# Shaping a nanobody against a DUF488 domain protein

The surface covered by this nanobody lay on a DUF488 domain-containing protein from the Terrabacteria group. It combined a largely nonpolar patch of loops and a strand with a helical face bearing both charged and nonpolar side chains.

Target sequence: MAHIQLKRVYTAAQREDGVRVLVDRLWPRGVVKGDGRVSCWLKEVAPTHELRRTFHRDHDFAAFARNYRTELSEREEAKEALRQLCALAKTVERVTLVFASKDEQHNNAVVLRNVLFKTCHL

Starting nanobody: QVQLQESGGGLVQSGGSLRLSCAASRNHIIFVITGWYRQAPGNQRELVASITVDGRIDYVDSVKGRFTISRDIAENTVYLQMNSLNPEDTAVYYCKGLELLDGSQVDYWGKGTQVTVSS

Predicted starting complex, target first:
Amino acid sequence: MAHIQLKRVYTAAQREDGVRVLVDRLWPRGVVKGDGRVSCWLKEVAPTHELRRTFHRDHDFAAFARNYRTELSEREEAKEALRQLCALAKTVERVTLVFASKDEQHNNAVVLRNVLFKTCHL
Amino acid sequence: QVQLQESGGGLVQSGGSLRLSCAASRNHIIFVITGWYRQAPGNQRELVASITVDGRIDYVDSVKGRFTISRDIAENTVYLQMNSLNPEDTAVYYCKGLELLDGSQVDYWGKGTQVTVSS
């Protein structure tokens, strides 16, 4: 937890952010490649399009979080991406998960950080 | 499983420029370090330039000011812009990526692309 921050991708990169990992499935509009706001893009760890669409329709964050955790445990691409993220978080001084959502409390990065804490022994 | 593919090599006159590209077969793989190496006939392979996942860049002294490493994060592609080329830059250029897996390190190498600088 102390080594994983969450920030909106639109915030200016700070040196203390370390590696800024984009965890959305779509590249955020208005973020220029190479301006430092994204260090790497791990789109396969993001919720599927279907899950994101369902959440936008019903705004049920509890259901979203449950289904996203299921995707992270059962989908092969997501499991591999999660392992890569775990390895990175254990190796570098700081990881910052970045996301586009304006809702900083109810989003995929919040769920993902909690999964990392519980499964990666950080 | 992961393959690196270099492109952009060729024949160029002294003083010319080339831009090399290196793409991974999987767009979403995280390399903690990516770099360019070169090997001229009769020599050992040497580091030319590297870039870390957090954007730290290093160059061998002989190319500083002439070569620039950069990357396109969305396409997971690394570039080497080579300016003011001279015949001593003639070599096969290789892309290398370093992946971390569960506490071990895995190197991936491209097949190489030839750069030939005529005098």

All structures and outcomes were computed, and none was confirmed by experiment. Numbering runs sequentially along each chain, without an antibody scheme. Each mutant was compared with the parent sequence, the best design up to that point, and its replacements were discarded unless stated otherwise.

## Mutant 1: I30D, V53I and D102N

In CDR1, Ile30 packed against target Cys40, Leu42 and Leu88 and made a backbone hydrogen bond to Gln84. Val53 in CDR2 rested on target Val19 and Cys40, while Asp102 in CDR3 grazed target Arg83 and Ala87. The mutant behaved in prediction as a severely compromised binder.

No reliable pose emerged. Burying aspartate in a nonpolar patch was a plausible cause, although no replacement was tested alone.

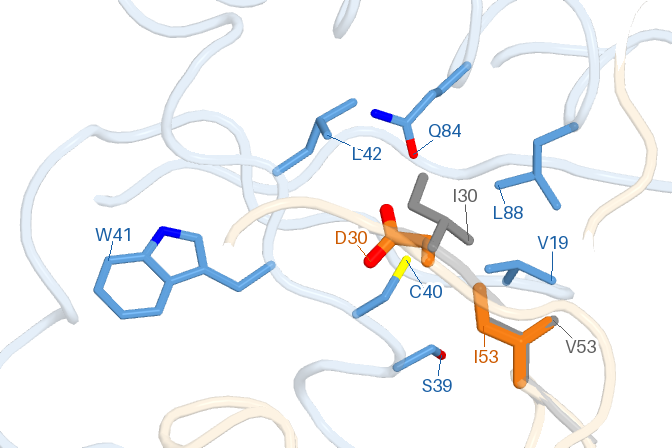
V53I and I30D overlaid on the parent's pose, with old side chains gray, new ones orange, and target Val19, Ser39, Cys40, Leu42, Gln84 and Leu88 blue. In every panel, a dashed line is a polar contact in that particular model; only those that persist from model to model count as bonds in the text.

## Mutant 2: H28N, E99K and D102L

His28 in CDR1 lay against target Glu44. In CDR3, Glu99 sat near the like-charged target Glu80, and Asp102 brushed target Arg83 and Ala87. Given these replacements, the mutant was expected to surpass the parent sequence, and all three were kept.

Asn28 retained the contact with target Glu44 and added a backbone hydrogen bond to Gln84. Lys99 formed a salt bridge with target Glu80 and leaned on Gln84, while Leu102 covered target Cys86 and Ala87. Turning repulsion into attraction and adding nonpolar contact probably helped, in unknown proportions.

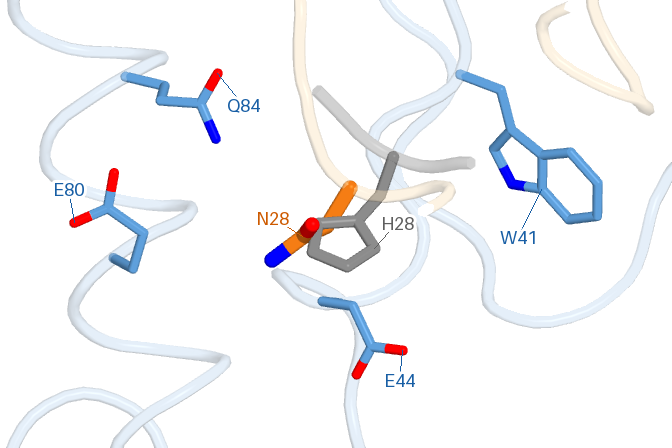
H28N beside target Trp41, Glu44, Glu80 and Gln84.

## Mutant 3: F31W

Phe31 in CDR1 had no lasting contact with the target. Under F31W, predicted affinity moved sharply downward.

The nanobody could not be placed reliably. The larger ring may have disturbed the loop that presented its neighbour Ile30.

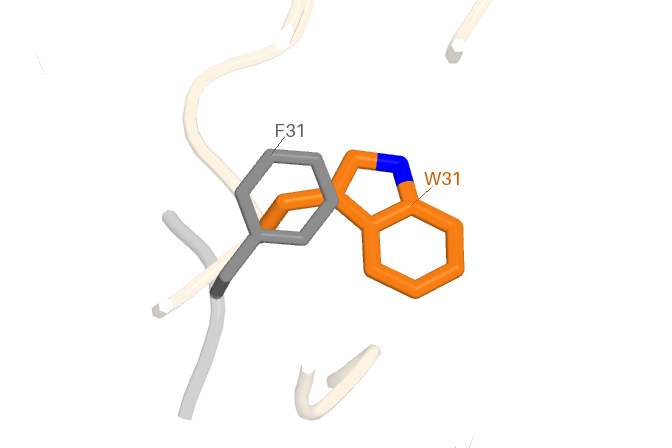
F31W in the nanobody.

## Mutant 4: F31W, L98D and L101R

Neither Phe31 nor Leu98 in CDR3 engaged the target steadily, and Leu101 only skimmed target Ala87. The computed outcome was a large loss of binding.

Again the pose was uncertain. F31W alone had been similarly damaging, so the effects of the other two replacements remained hidden.

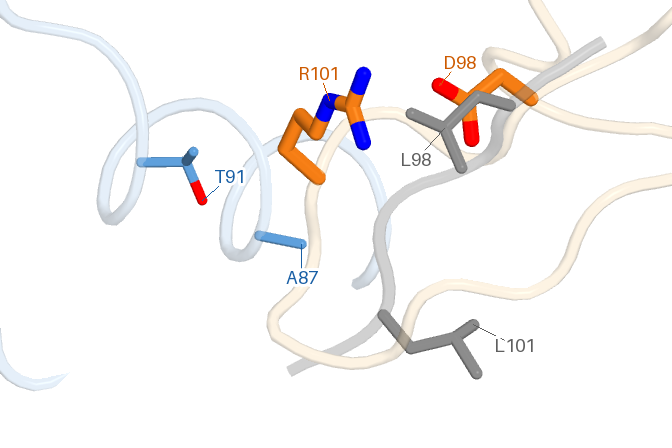
L101R and L98D overlaid on the parent's pose, near target Ala87 and Thr91.

## Mutant 5: I33A

Ile33, at the end of CDR1, made no consistent target contact. The I33A mutant was modelled as an improved binder and became the parent sequence.

Ala33 made none either, so contacts did not explain the gain. A smaller side chain may have let nearby loops settle more favorably.

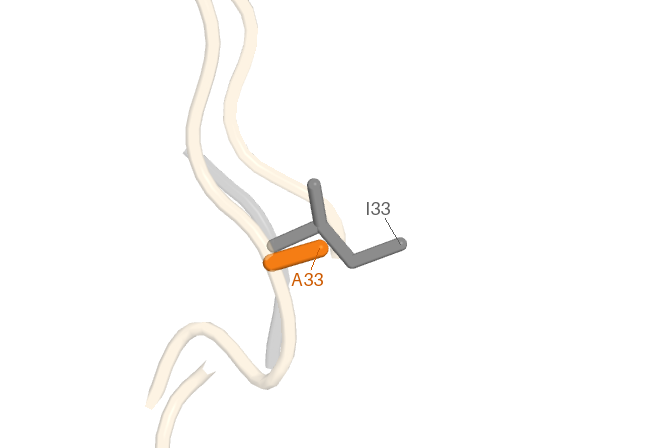
I33A in the nanobody.

## Mutant 6: G103S

Gly103 in CDR3 had no stable hold on the target. With G103S, the mutant was expected to fall short of the parent sequence.

Serine added no contact. Glycine allows backbone angles that other residues disfavor, and the loop may have needed that freedom.

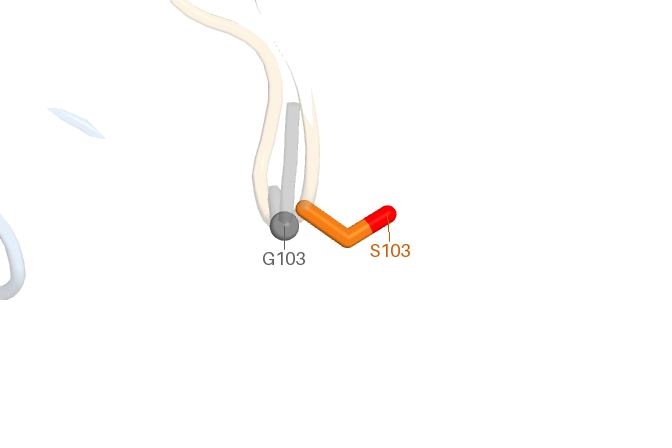
G103S in the nanobody.

## Mutant 7: T52A, G103S and D107P

Thr52 in CDR2 and Gly103 and Asp107 in CDR3 all lacked steady target contacts. Under these replacements, modelled affinity declined.

The new residues formed no contacts, and Leu102 lost its packing against target Ala87, suggesting a shifted CDR3. The role of T52A could not be separated out.

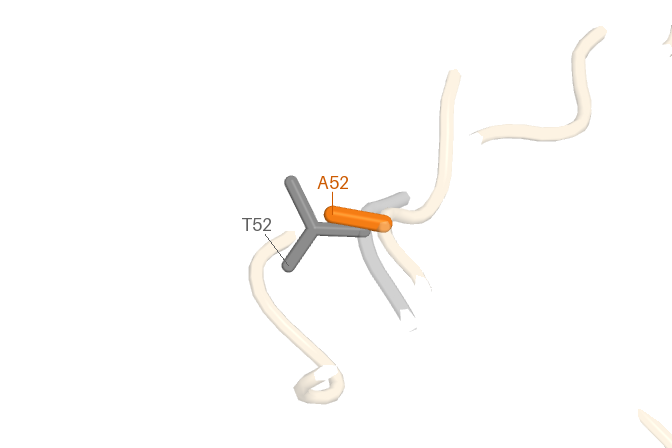
T52A in the nanobody.

## Mutant 8: I29V

Ile29 in CDR1 lightly touched target Gln84. The predicted outcome was no real change in binding, and the parent sequence stayed.

Valine preserved that light touch. The salt bridge from framework Asp72 to target Lys33 disappeared, which suggested it contributed little.

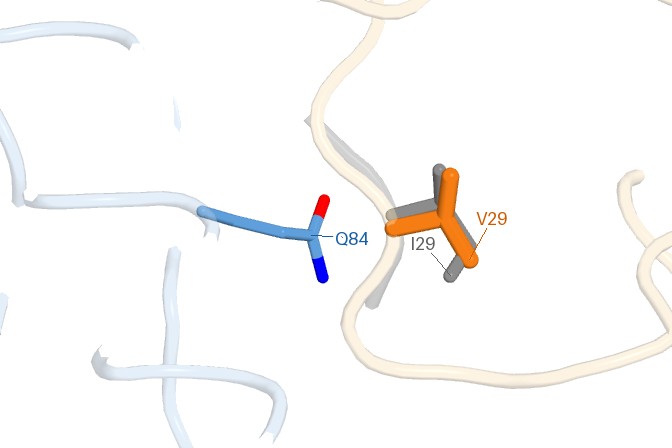
I29V beside target Gln84.

## Mutant 9: L98D

Leu98 preceded Lys99 in CDR3 without holding the target itself. The L98D mutant behaved computationally as a compromised binder.

Asp98 found no target partner, leaving the loss unexplained by contacts. A charge in place of leucine may have weakened the loop's internal packing.

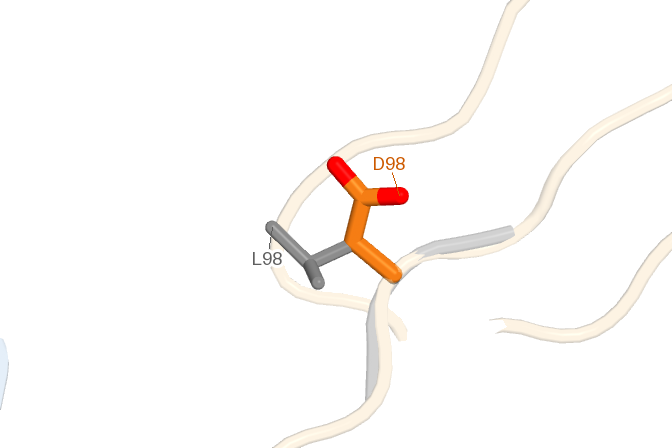
L98D in the nanobody.

## Mutant 10: I29V, F31W and I57T

Ile29 grazed target Gln84, whereas Phe31 and the CDR2 residue Ile57 had no persistent target contacts. This mutant was expected to bind less well than the parent sequence.

Contacts at these three positions were unchanged, but Ile30 no longer packed against target Cys40. That fitted the idea that Trp31 disturbed CDR1, without proving it.

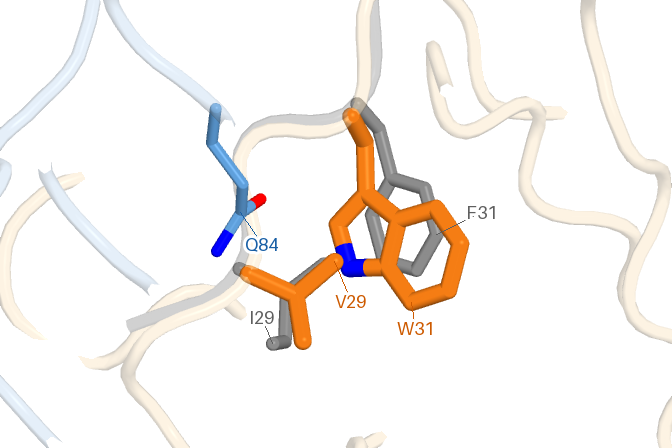
I29V and F31W with target Gln84.

## Mutant 11: I57T

Here Ile57, which did not steadily meet the target, was replaced alone. Predicted affinity dropped steeply.

Thr57 made no contact to explain this, so isoleucine perhaps supported CDR2 from within. The loss exceeded that of the preceding triple mutant, a reminder that effects need not add up.

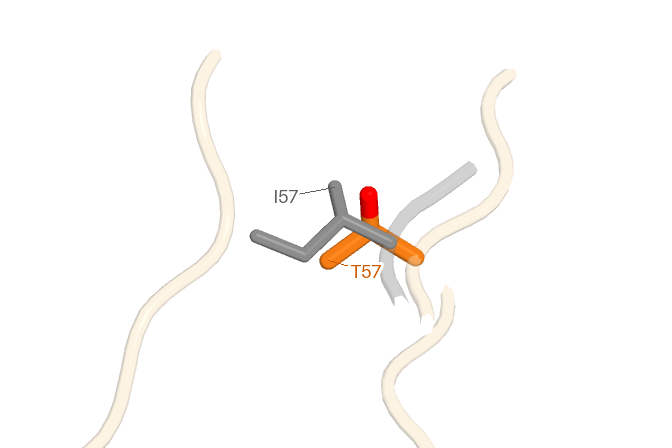
I57T in the nanobody.

## Mutant 12: L102F

Leu102 in CDR3 rested on target Cys86 and Ala87. The modelled outcome of L102F was a large loss of binding.

Phe102 kept neither contact. Although both residues are hydrophobic, the rigid ring probably did not fit where leucine lay against the helix.

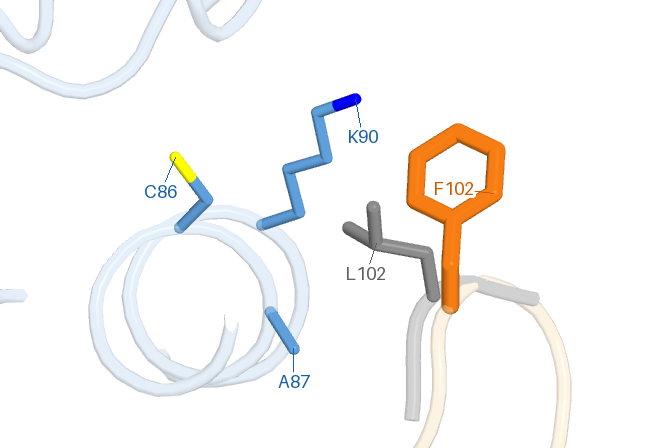
L102F near target Cys86, Ala87 and Lys90.

## Mutant 13: N28Y, D54S and L101G

In this parent, Asn28 lay against target Lys43. Asp54 in CDR2 brushed target Val19, and Leu101 brushed target Ala87. The mutant was predicted to be a much poorer binder.

Tyr28 packed against target Glu44 and Glu80, Ser54 lost touch, and Gly101 still grazed target Ala87. Ile30 came away from target Cys40, and the salt bridges to target Lys33 and Glu80 broke. Tyrosine may have crowded Lys99 away from its partner, though the other replacements could have contributed.

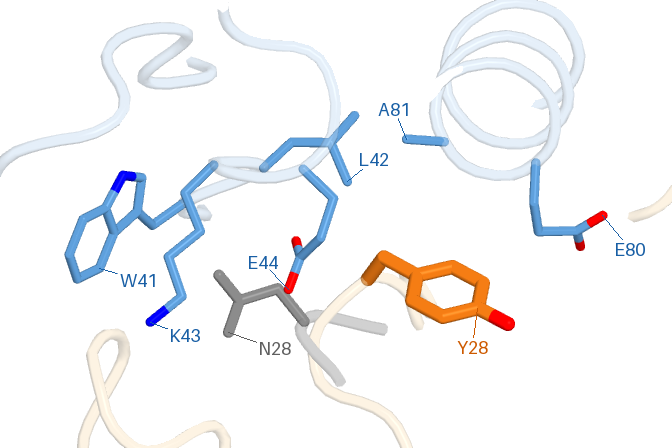
N28Y among target Trp41, Leu42, Lys43, Glu44, Glu80 and Ala81.

## Mutant 14: N28G, L100N and L101I

Asn28 touched target Lys43, Leu100 in CDR3 nestled against target Ala87, Leu88 and Thr91, and Leu101 skimmed target Ala87. The mutant was expected to fall far short of the parent sequence.

Gly28 made a backbone hydrogen bond to target Glu44, Asn100 touched and hydrogen-bonded only target Thr91, and Ile101 lost contact. Ile30 gained packing on target Leu88, but Lys99 lost its salt bridge and Leu102 left target Ala87. The new hydrogen bonds apparently could not repay these losses along the helix.

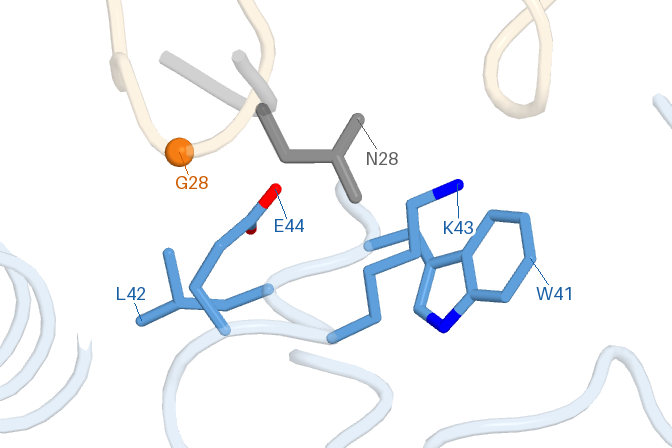
N28G beside target Trp41, Leu42, Lys43 and Glu44.

## Mutant 15: S104G

Ser104 in CDR3 had no regular contact with the target. Under S104G, computed affinity moved upward, and the replacement was carried forward.

Gly104 added no contact to account for this. Its flexible backbone may have eased the turn following Leu102.

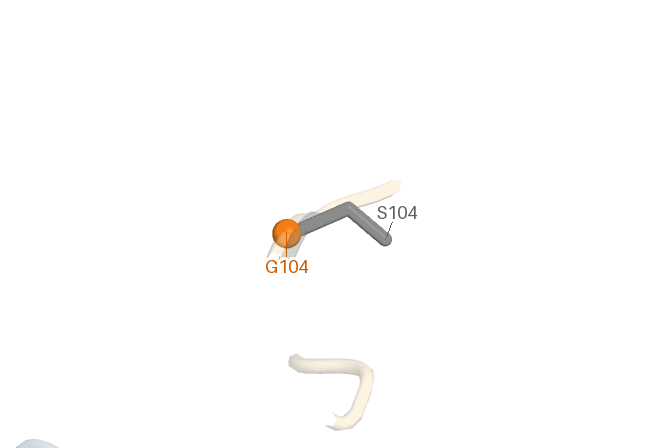
S104G in the nanobody.

## Mutant 16: D107P

Asp107, near the end of CDR3, did not engage the target steadily. The predicted outcome of D107P was a loss of binding.

Pro107 made no contact either. Ile30 gained packing against target Gln84, but Leu102 slipped off target Cys86, so proline's rigid backbone may have distorted CDR3.

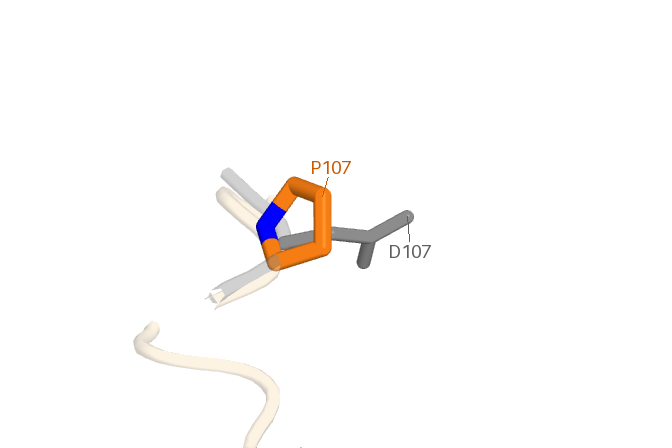
D107P in the nanobody.

## The final design and the target's preferences

The best design was mutant 15, carrying H28N, I33A, E99K, D102L and S104G. It was predicted to bind far better than the starting nanobody, with a confidently modelled interface.

Final sequence: QVQLQESGGGLVQSGGSLRLSCAASRNNIIFVATGWYRQAPGNQRELVASITVDGRIDYVDSVKGRFTISRDIAENTVYLQMNSLNPEDTAVYYCKGLKLLLGGQVDYWGKGTQVTVSS

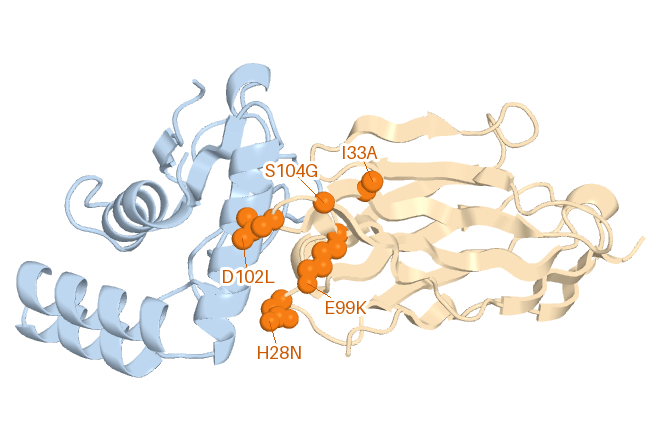
The final complex, with the target pale blue, the nanobody pale orange and the replaced side chains as orange spheres.

On the target's loops and strand, the predictions favored nonpolar side chains: Ile30 against target Cys40 and Leu42, and Val53 against target Val19, Ser39 and Cys40. The framework, which was never varied, contributed Ile73 and Ala74 around target Trp27 and a hydrogen bond from Arg71 to the backbone of target Ser39.

On the helical face, they favored a compact polar Asn28 by target Glu44 and Gln84, a positive Lys99 opposite target Glu80, and leucines at nanobody positions 100 and 102 covering target Cys86, Ala87, Leu88 and Thr91.

Behind the interface, the predictions preferred nanobody Ala33, Gly103 and Gly104, with Phe31, Ile57 and Leu98 left intact. They argued against larger rings at nanobody positions 31 and 102, polar replacements at 57 and 98, and proline at 107. Aspartate at 30 and asparagine at 100 also looked unfavorable, though each was seen only in combination.